The target is the N-acetylgalactosamine-specific IIB component of a bacterial phosphotransferase system (PTS). Its binding site combines a largely nonpolar helical surface with neighbouring loops, and the binder is a nanobody.

Target sequence: MTQPNIVWTRIDERLLHGQIRITWGKHTEANLILVANDDAAEGPNAAFMQAGMKASAGGEYAVRFFSIQKTIDVIHKASPQQKVFILCNNPTDVARLVDGGVPITHCNVGNMHFHEGKRQIAKTVSVDQEDLEAFHRMVGRGVTCTVQNTPDQTPVNVIELAASA

Starting nanobody: EVQLVESGGGLVKPGGSLRLSCAASGFAVSTHTLAWFRQAPGKEREFVSAILLGGEIVYVDSVKGRFTISRDNAKNSLYLQMNSLRAEDTAVYYCAASRTIPANYKMLDYWGQGTLVTVSS

The predicted pose of the binder on its target:
């Protein structure tokens, strides 16, 4: 069984939006965007979310919407020609993928908006205890987790940011 | 001030029809994504239909062929024609709008108060 070509894995609370198409999609040379999210794949609003995200992709990418479990079940069946960009909207879901054997080596932290009960650690990143536990779990599995909002920025280790914030 | 005001809800027998209206003020409907959502008692709010910026129309599978979304720019209004109604269509129906094409319904800027549709024998 061949390993899938996962070119990028990003946490973005907005999932797939136009800035991803313009910046990260080009930077990573992805040809398939995989939105790994239970609500977007199977929730009561999935049709709306999928239509909105496909429109944001502008026709430039193949876009797939899978639940977290479906992603775990099928990612190893991806062809070698598929350059897969995985999007999740929270770190717990990325940790679920890692625990399920999806071969993620790096997790990009893009947008995690402030909500009551969260602590801001970077301009676009706020975390709570559940988020920190997920990052620690991923790091314990050998995943590098870095805050980097745009490709031209220097990535910063999320655990180090959380410790110094 | 932006307002969305739904009307046209009521009690109807299964197989019947209703037409919901949503009068918008404070913005032009032609410049926004427009949507209908519904919420049954004890359930989370769920998508029904939308007209996206650019004109694409989307329906949830359970209403395709039975419901028709439309807008009237001159009256600044959004409509939902609901035919072949079923008991599972019983819900409060909400009109919503956004200046953008949102990836998630939580990003919709404006919501109406809702209008109750009851489908019962």
């Amino acid at each position: 069984m061949t390993q899938p070509n996962i070119v990028w894995t990003r946490i973005d609370e907005r999932l797939l939006h136009g800035q991803i198409r313009i910046t990260w999609g080009k930077h990573t040379e992805a040809n398939l965007i995989l939105v790994a999210n239970d609500d977007a794949a199977e929730g009561p609003n999935a049709a709306f979310m999928q239509a909105g995200m496909k429109a944001s992709a502008g026709g430039e990418y193949a876009v797939r919407f899978f639940s977290i479990q479906k992603t775990i079940d099928v990612i190893h069946k991806a062809s070698p020609q598929q350059k897969v960009f995985i999007l999740c909207n929270n770190p717990t879901d990325v940790a679920r993928l890692v625990d399920g054997g999806v071969p993620i080596t790096h997790c990009n932290v893009g947008n995690m908006h402030f909500h009551e009960g969260k602590r801001q650690i970077a301009k676009t990143v706020s975390v709570d205890q559940e988020d920190l536990e997920a990052f620690h779990r991923m790091v314990g599995r050998g995943v590098t987790c870095t805050v980097q909002n745009t490709p031209d920025q220097t990535p910063v280790n999320v655990i180090e940011l959380a410790a110094s914030a | 001030e932006v307002q969305l005001v739904e009307s046209g809800g009521g009690l109807v027998k299964p197989g019947g029809s209703l037409r919901l209206s949503c009068a918008a003020s404070g913005f032009a409907v032609s410049t926004h994504t427009l949507a209908w959502f519904r919420q049954a008692p004890g359930k989370e709010r769920e998508f029904v239909s939308a007209i996206l910026l650019g004109g694409e129309i989307v329906y949830v599978d359970s209403v395709k062929g039975r419901f028709t979304i439309s807008r009237d720019n001159a009256k600044n209004s959004l409509y939902l024609q609901m035919n072949s109604l079923r008991a599972e269509d019983t819900a409060v129906y909400y009109c919503a709008a956004s200046r953008t094409i949102p990836a998630n319904y939580k990003m919709l800027d404006y919501w109406g108060q809702g209008t109750l549709v009851t489908v019962s024998s």

Numbering runs sequentially along each chain, without an antibody numbering scheme. The target's helix presents A47, F48, M49, A51, G52, M53 and A55, and its loops supply R14 and N45. The nanobody meets this site with framework residues and two loops, CDR2 and CDR3. All structures and binding effects described here are computed, not measured.

## Round 1

In the binder's CDR3, A103 rests against target M53, while N104 only grazes target F48. Is the A103->S + N104->S variant predicted to bind more tightly than the starting design?

Prediction: Yes, more tightly, and both substitutions are carried forward. S103 keeps the M53 contact and forms a hydrogen bond to the backbone of target R14, while S104 brushes F48 and M49. The new bond is a plausible source of the gain, but neither substitution is tested alone.

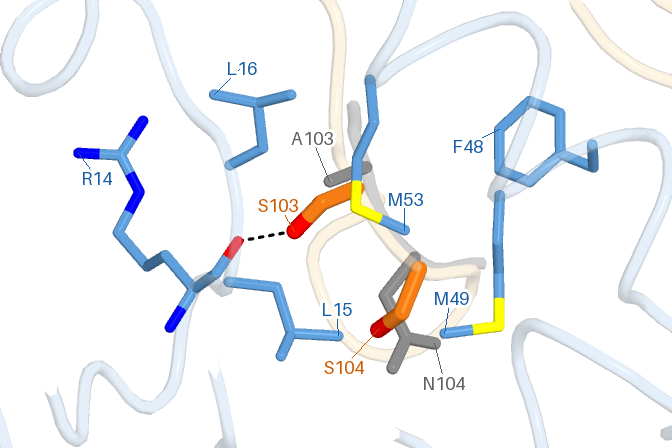
A103->S + N104->S, with old side chains in gray, new ones in orange, and target residues including R14, F48, M49 and M53 in blue. Dashes in these pictures mark polar contacts in a single prediction; only those that persist from model to model count as bonds in the text.

## Round 2

In CDR2, E56 lightly touches target A55, and V58 lies against target A51. Is binding expected to survive E56->L + V58->F intact?

Prediction: No, it weakens sharply, and the pair is dropped. The variant cannot be placed reliably on the target, so there are no new contacts to interpret. This round alone cannot assign the loss to either substitution.

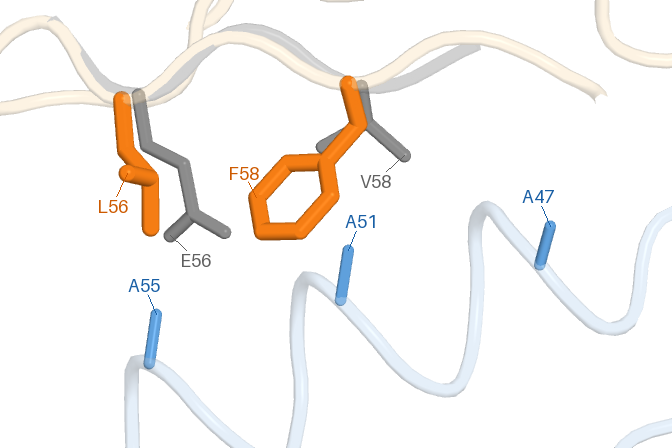
E56->L + V58->F, shown with target A47, A51 and A55.

## Round 3

Binder S103 touches target M53 and hydrogen-bonds to the R14 backbone. Relative to the best design so far, would S103->V be expected to raise or lower binding?

Prediction: Lower it, most likely, so serine stays. Valine contacts R14 and M53 but has no hydroxyl to make the hydrogen bond, and binder Y105 loses touch with target N45. Nonpolar contact seems a poor replacement for the polar link.

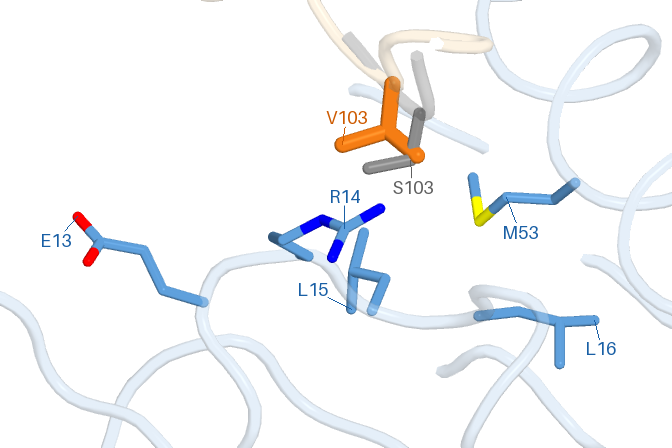
S103->V beside target R14, L15, L16 and M53.

## Round 4

Binder V58 sits against A51 on the target's helix. How does V58->F alone look for predicted binding?

Prediction: Very poor; binding deteriorates greatly, and valine is kept. Again no dependable bound arrangement emerges. This substitution could therefore account for the loss in round 2 without E56->L, perhaps because a rigid ring fits badly so close to the helix.

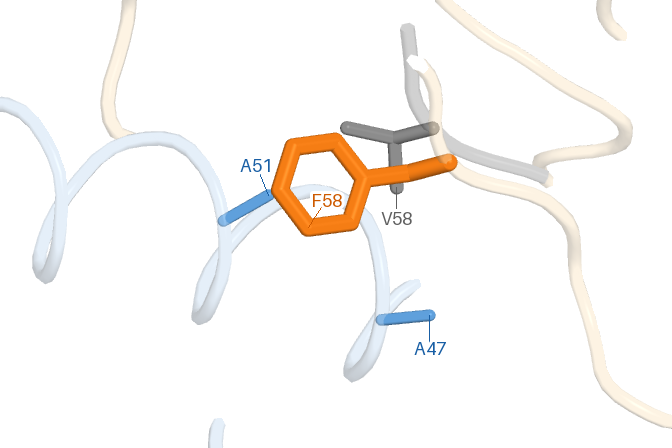
V58->F with target A47 and A51.

## Round 5

M107, in CDR3, leans on target R14. Is the M107->F variant predicted to bind more tightly than the best design so far?

Prediction: Yes, more tightly, and F107 is carried forward. The ring keeps the R14 contact and also reaches target E13. Charged side chains have nonpolar stems, and a broad aromatic face may cover this part of the loop better than flexible methionine does.

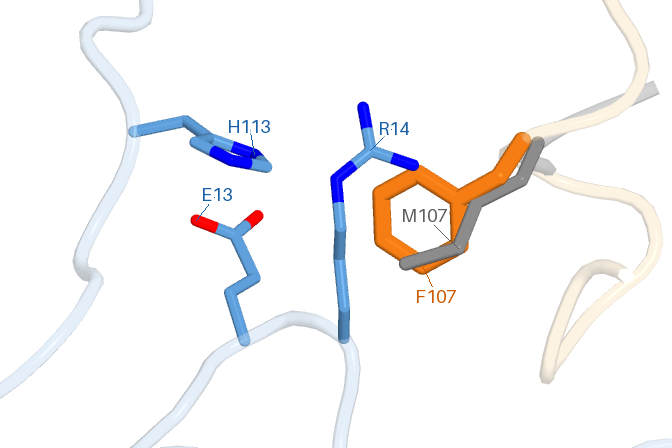
M107->F near target E13, R14 and H113.

## Round 6

Binder S103 bonds to the target's R14 backbone and touches M53, while binder Y105 rests on target N45. Is binding expected to survive S103->F + Y105->N intact?

Prediction: No, it weakens severely, and the pair is not kept. F103 contacts target R14, H17 and M53 but makes no hydrogen bond. N105 only skims N45 and F48, and binder R45 loses its backbone hydrogen bond to target N45. The bulky ring may displace CDR3, though this round cannot separate the two effects.

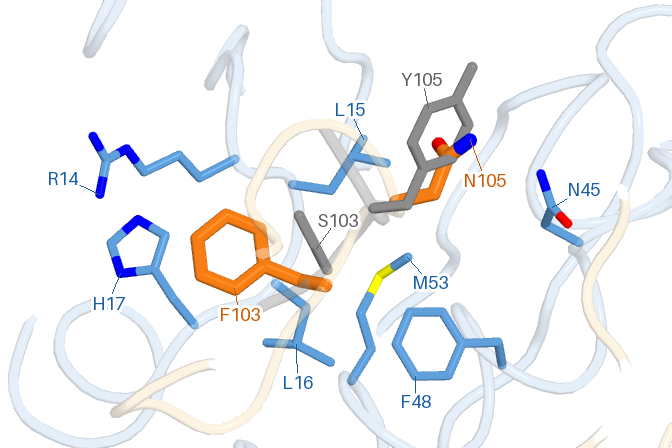
S103->F + Y105->N among target R14, H17, N45, F48 and M53.

## Round 7

Binder Y105 lies against target N45. Would Y105->F, which removes the tyrosine hydroxyl, be expected to raise or lower binding?

Prediction: Neither; it would likely leave binding about the same, and it is not adopted. F105 still touches N45, although binder S104 loses a contact with target M49. The hydroxyl appears to contribute little.

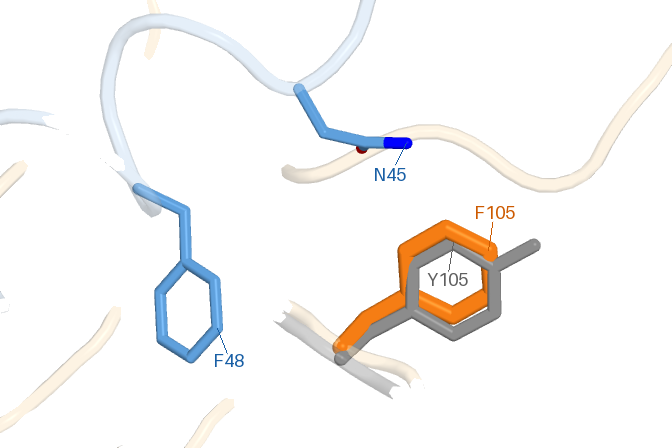
Y105->F next to target N45 and F48.

## Round 8

The ring of binder Y105 touches target N45 without hydrogen-bonding to it. How does Y105->N alone look for predicted binding?

Prediction: Promising: binding improves, and N105 is carried forward. It hydrogen-bonds to target N45 and contacts both N45 and F48, although binder R45 gives up its backbone bond to N45. A short amide seems well placed to pair with the target's amide. The result also points to S103->F as the likely problem in round 6, where a useful substitution is masked by its partner.

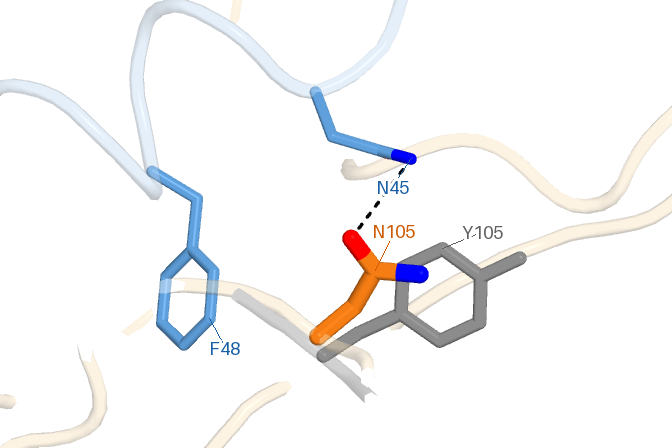
Y105->N next to target N45 and F48.

## Round 9

I101, in CDR3, lies over G52 and A55 of the target's helix. Is the I101->Q variant predicted to bind more tightly than the best design so far?

Prediction: No, about as tightly, so isoleucine stays. Glutamine keeps the G52 contact and lets go of A55. That loss has little apparent cost, suggesting that a hydrophobic side chain is not essential here.

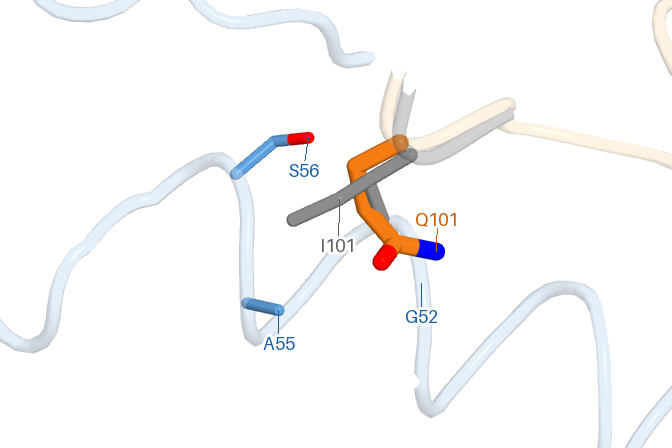
I101->Q with target G52, A55 and S56.

## Round 10

Binder I101 still covers target G52 and A55. Is binding expected to survive I101->H intact?

Prediction: Yes, essentially intact, though the best design so far is unchanged. Histidine touches the same two residues, while binder N105 loses its close fit against target N45 and F48. Position 101 seems to accommodate a polar ring as readily as a branched hydrocarbon.

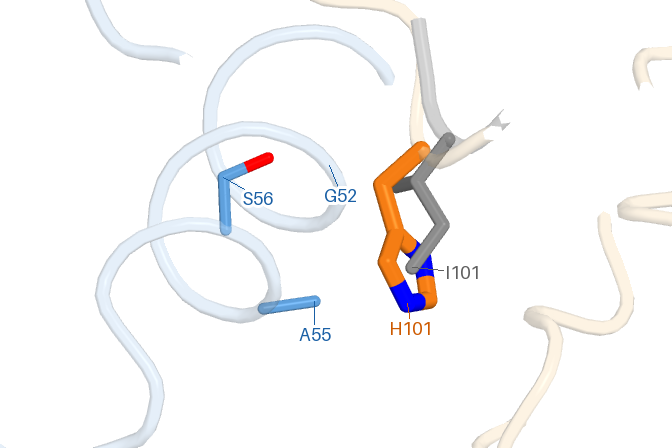
I101->H with target G52, A55 and S56.

## Round 11

Binder S103 sits against target M53, with its hydroxyl bonded to the R14 backbone. Would S103->I be expected to raise or lower binding?

Prediction: Lower it, most likely by a large margin, and serine is retained. Isoleucine touches R14 and M53 without the hydrogen bond, and binder N105 no longer nestles against target N45 and F48. As with valine and phenylalanine, added bulk and a missing hydroxyl probably disturb the seating of CDR3.

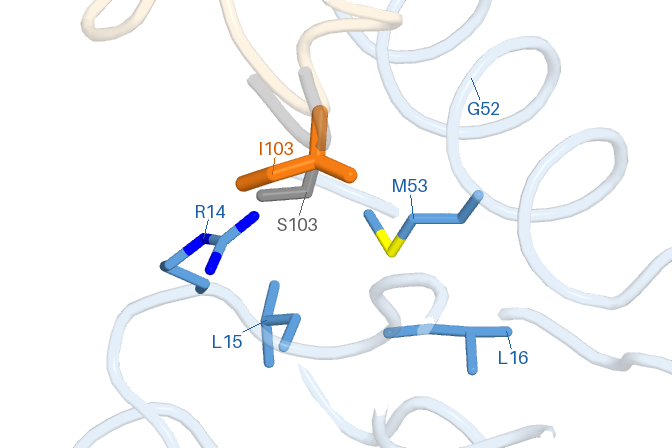
S103->I beside target R14, L15, L16 and M53.

## Round 12

Binder I101 offers a nonpolar surface to target G52 and A55. How does I101->D, which introduces a negative charge, look for predicted binding?

Prediction: Unremarkable, with binding about unchanged, so I101 remains. Aspartate keeps both contacts and adds a backbone hydrogen bond with target S56, but binder N105 loses its packing against target N45 and F48. These changes may offset each other; an extra hydrogen bond need not bring a net gain.

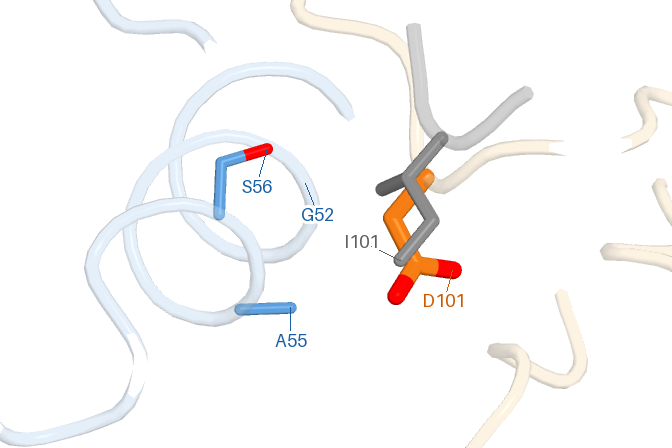
I101->D with target G52, A55 and S56.

## Round 13

P102, in CDR3, presses against target F48. Is the P102->T variant predicted to bind more tightly than the best design so far?

Prediction: No, far less tightly, and proline stays. Threonine still touches F48, but its neighbours change. Binder S103 gains a contact with target M49 as S104 loses one, and the hydrogen bonds from S103 to target R14 and from N105 to target N45 both disappear. Proline restricts the backbone, and probably holds the loop in the shape these bonds require.

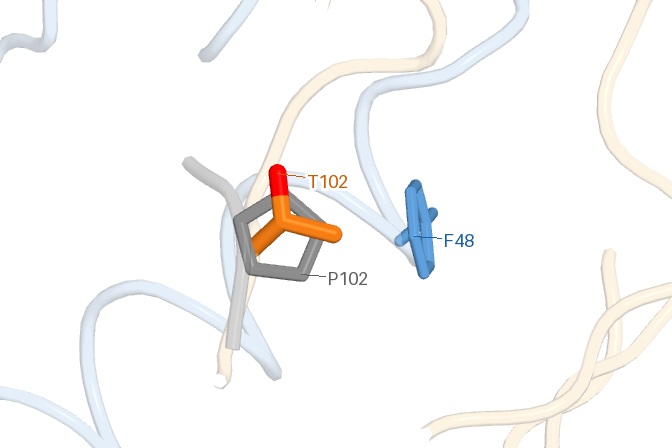
P102->T beside target F48.

## Round 14

A50, in CDR2, touches target F48 with its small side chain. Is binding expected to survive A50->Y intact?

Prediction: No, it weakens greatly, so alanine is kept. Tyrosine hydrogen-bonds to the backbone of target F48 and G52 and contacts F48 and A51. However, binder L52 loses target A51, and N105 loses both its bond and its packing with target N45. The large ring likely makes its own contacts by pushing others apart.

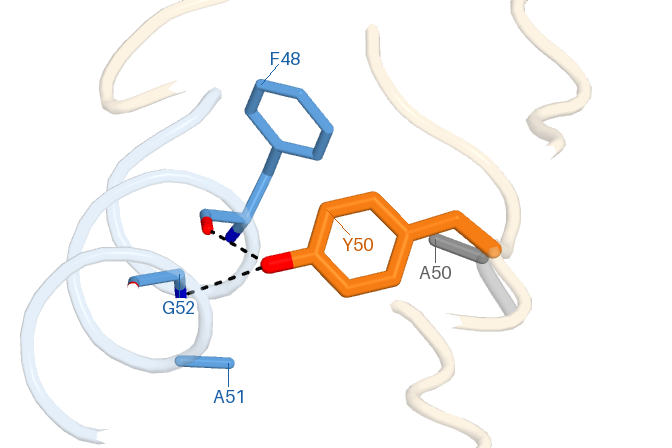
A50->Y facing target F48, A51 and G52.

## Round 15

Binder A50 is one of several residues surrounding target F48. Relative to the best design so far, would A50->W be expected to raise or lower binding?

Prediction: Lower it, most likely steeply, and alanine again stays. Tryptophan reaches target F48, A51 and G52, but binder L52 and N105 lose the same interactions as with tyrosine. The shared pattern suggests that there is too little room here for a large ring.

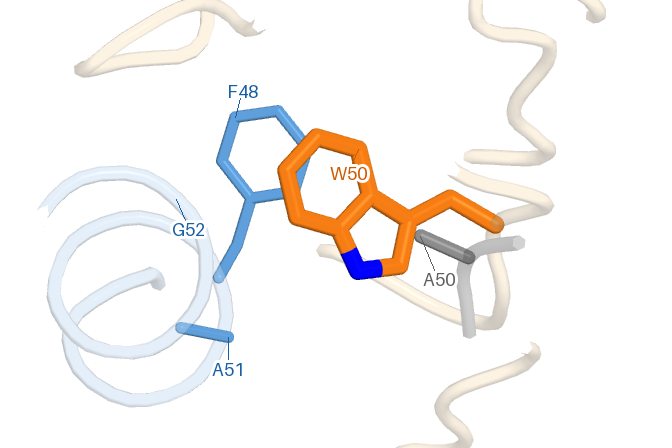
A50->W facing target F48, A51 and G52.

## Round 16

L52, in CDR2, rests on target A51. How does L52->Y look for predicted binding?

Prediction: Poor; binding deteriorates, and leucine is retained. Tyrosine keeps A51, adds contacts with target F48 and G52, and hydrogen-bonds to the F48 backbone. These contacts look favorable and do not explain the decline.

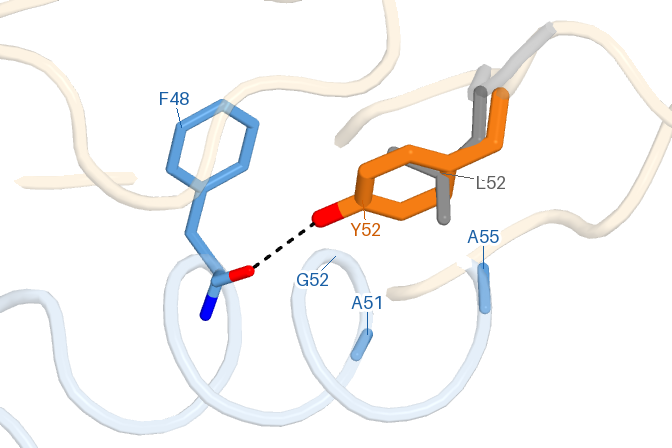
L52->Y along target F48, A51, G52 and A55.

## Round 17

In the best design so far, binder V58 touches target A47 and A51. Is the V58->W variant predicted to bind more tightly?

Prediction: No, less tightly, so valine stays. Tryptophan keeps only A51, and target N45 regains its backbone hydrogen bond with binder R45 while losing its bond with N105. Aromatic rings seem ill suited to this spot, though size cannot be the whole reason, since the smaller phenylalanine causes a larger setback in round 4.

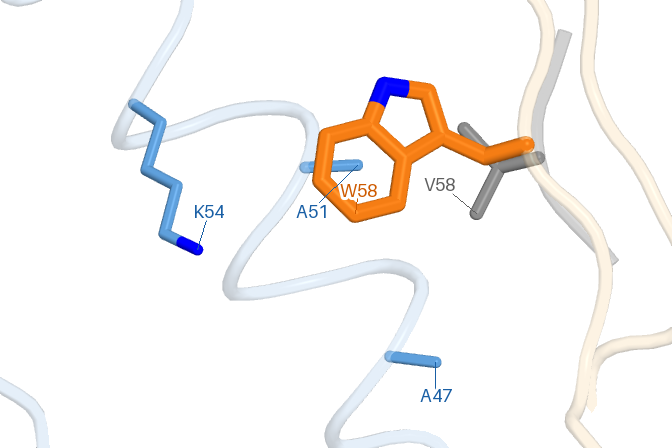
V58->W near target A47, A51 and K54.

## Round 18

L108, in CDR3, is tucked against target F48. Is binding expected to survive L108->F intact?

Prediction: No, it weakens drastically, and leucine is kept. F108 still touches F48, and binder L52 now does too, but binder F37 and N105 both lose contact with it. The rigid ring probably rearranges the pocket around F48, even though the position stays hydrophobic.

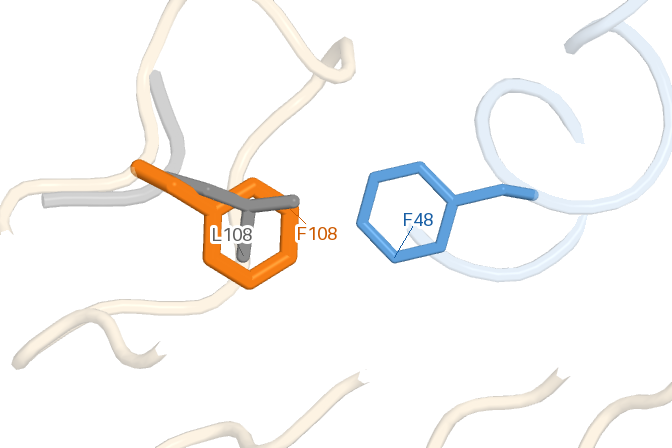
L108->F beside target F48.

## What the target wants

The best design overall comes from round 8 and carries A103->S + N104->S + Y105->N + M107->F. It is predicted to bind far better than the starting nanobody, and its interface is modelled with confidence.

Final nanobody: EVQLVESGGGLVKPGGSLRLSCAASGFAVSTHTLAWFRQAPGKEREFVSAILLGGEIVYVDSVKGRFTISRDNAKNSLYLQMNSLRAEDTAVYYCAASRTIPSSNKFLDYWGQGTLVTVSS

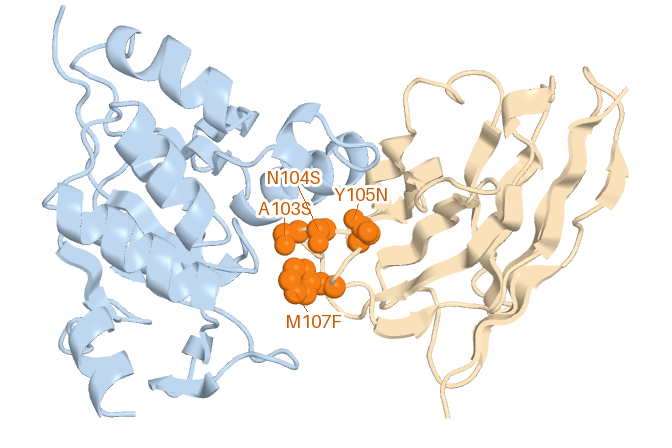
The whole final complex, with the target in pale blue, the binder in pale orange, and side chains that differ from the start as orange spheres.

The predictions favor a snug pocket around target F48, lined by binder F37, F47, A50, P102, N105 and L108. They prefer small alanine at 50, proline at 102 to shape the loop, and aliphatic leucine at 108. Beside the pocket, binder L52 and V58 cover the helix's alanines with moderately sized aliphatic side chains.

At the target's loops, the predictions favor short polar residues: serine at 103 to bond with the R14 backbone, and asparagine at 105 to bond with N45. Phenylalanine is preferred to methionine at 107, against target R14. Binder S104 touches target M49, but its separate value is untested, and position 101 accepts nonpolar, polar or acidic side chains with little change.

The substitutions to avoid, on these predictions, are aromatic rings at binder positions 50, 52, 58 and 108, larger nonpolar residues at 103, and threonine in place of P102. Extra contacts at one position are generally a poor trade when they disturb the F48 pocket or the hydrogen bonds to target R14 and N45.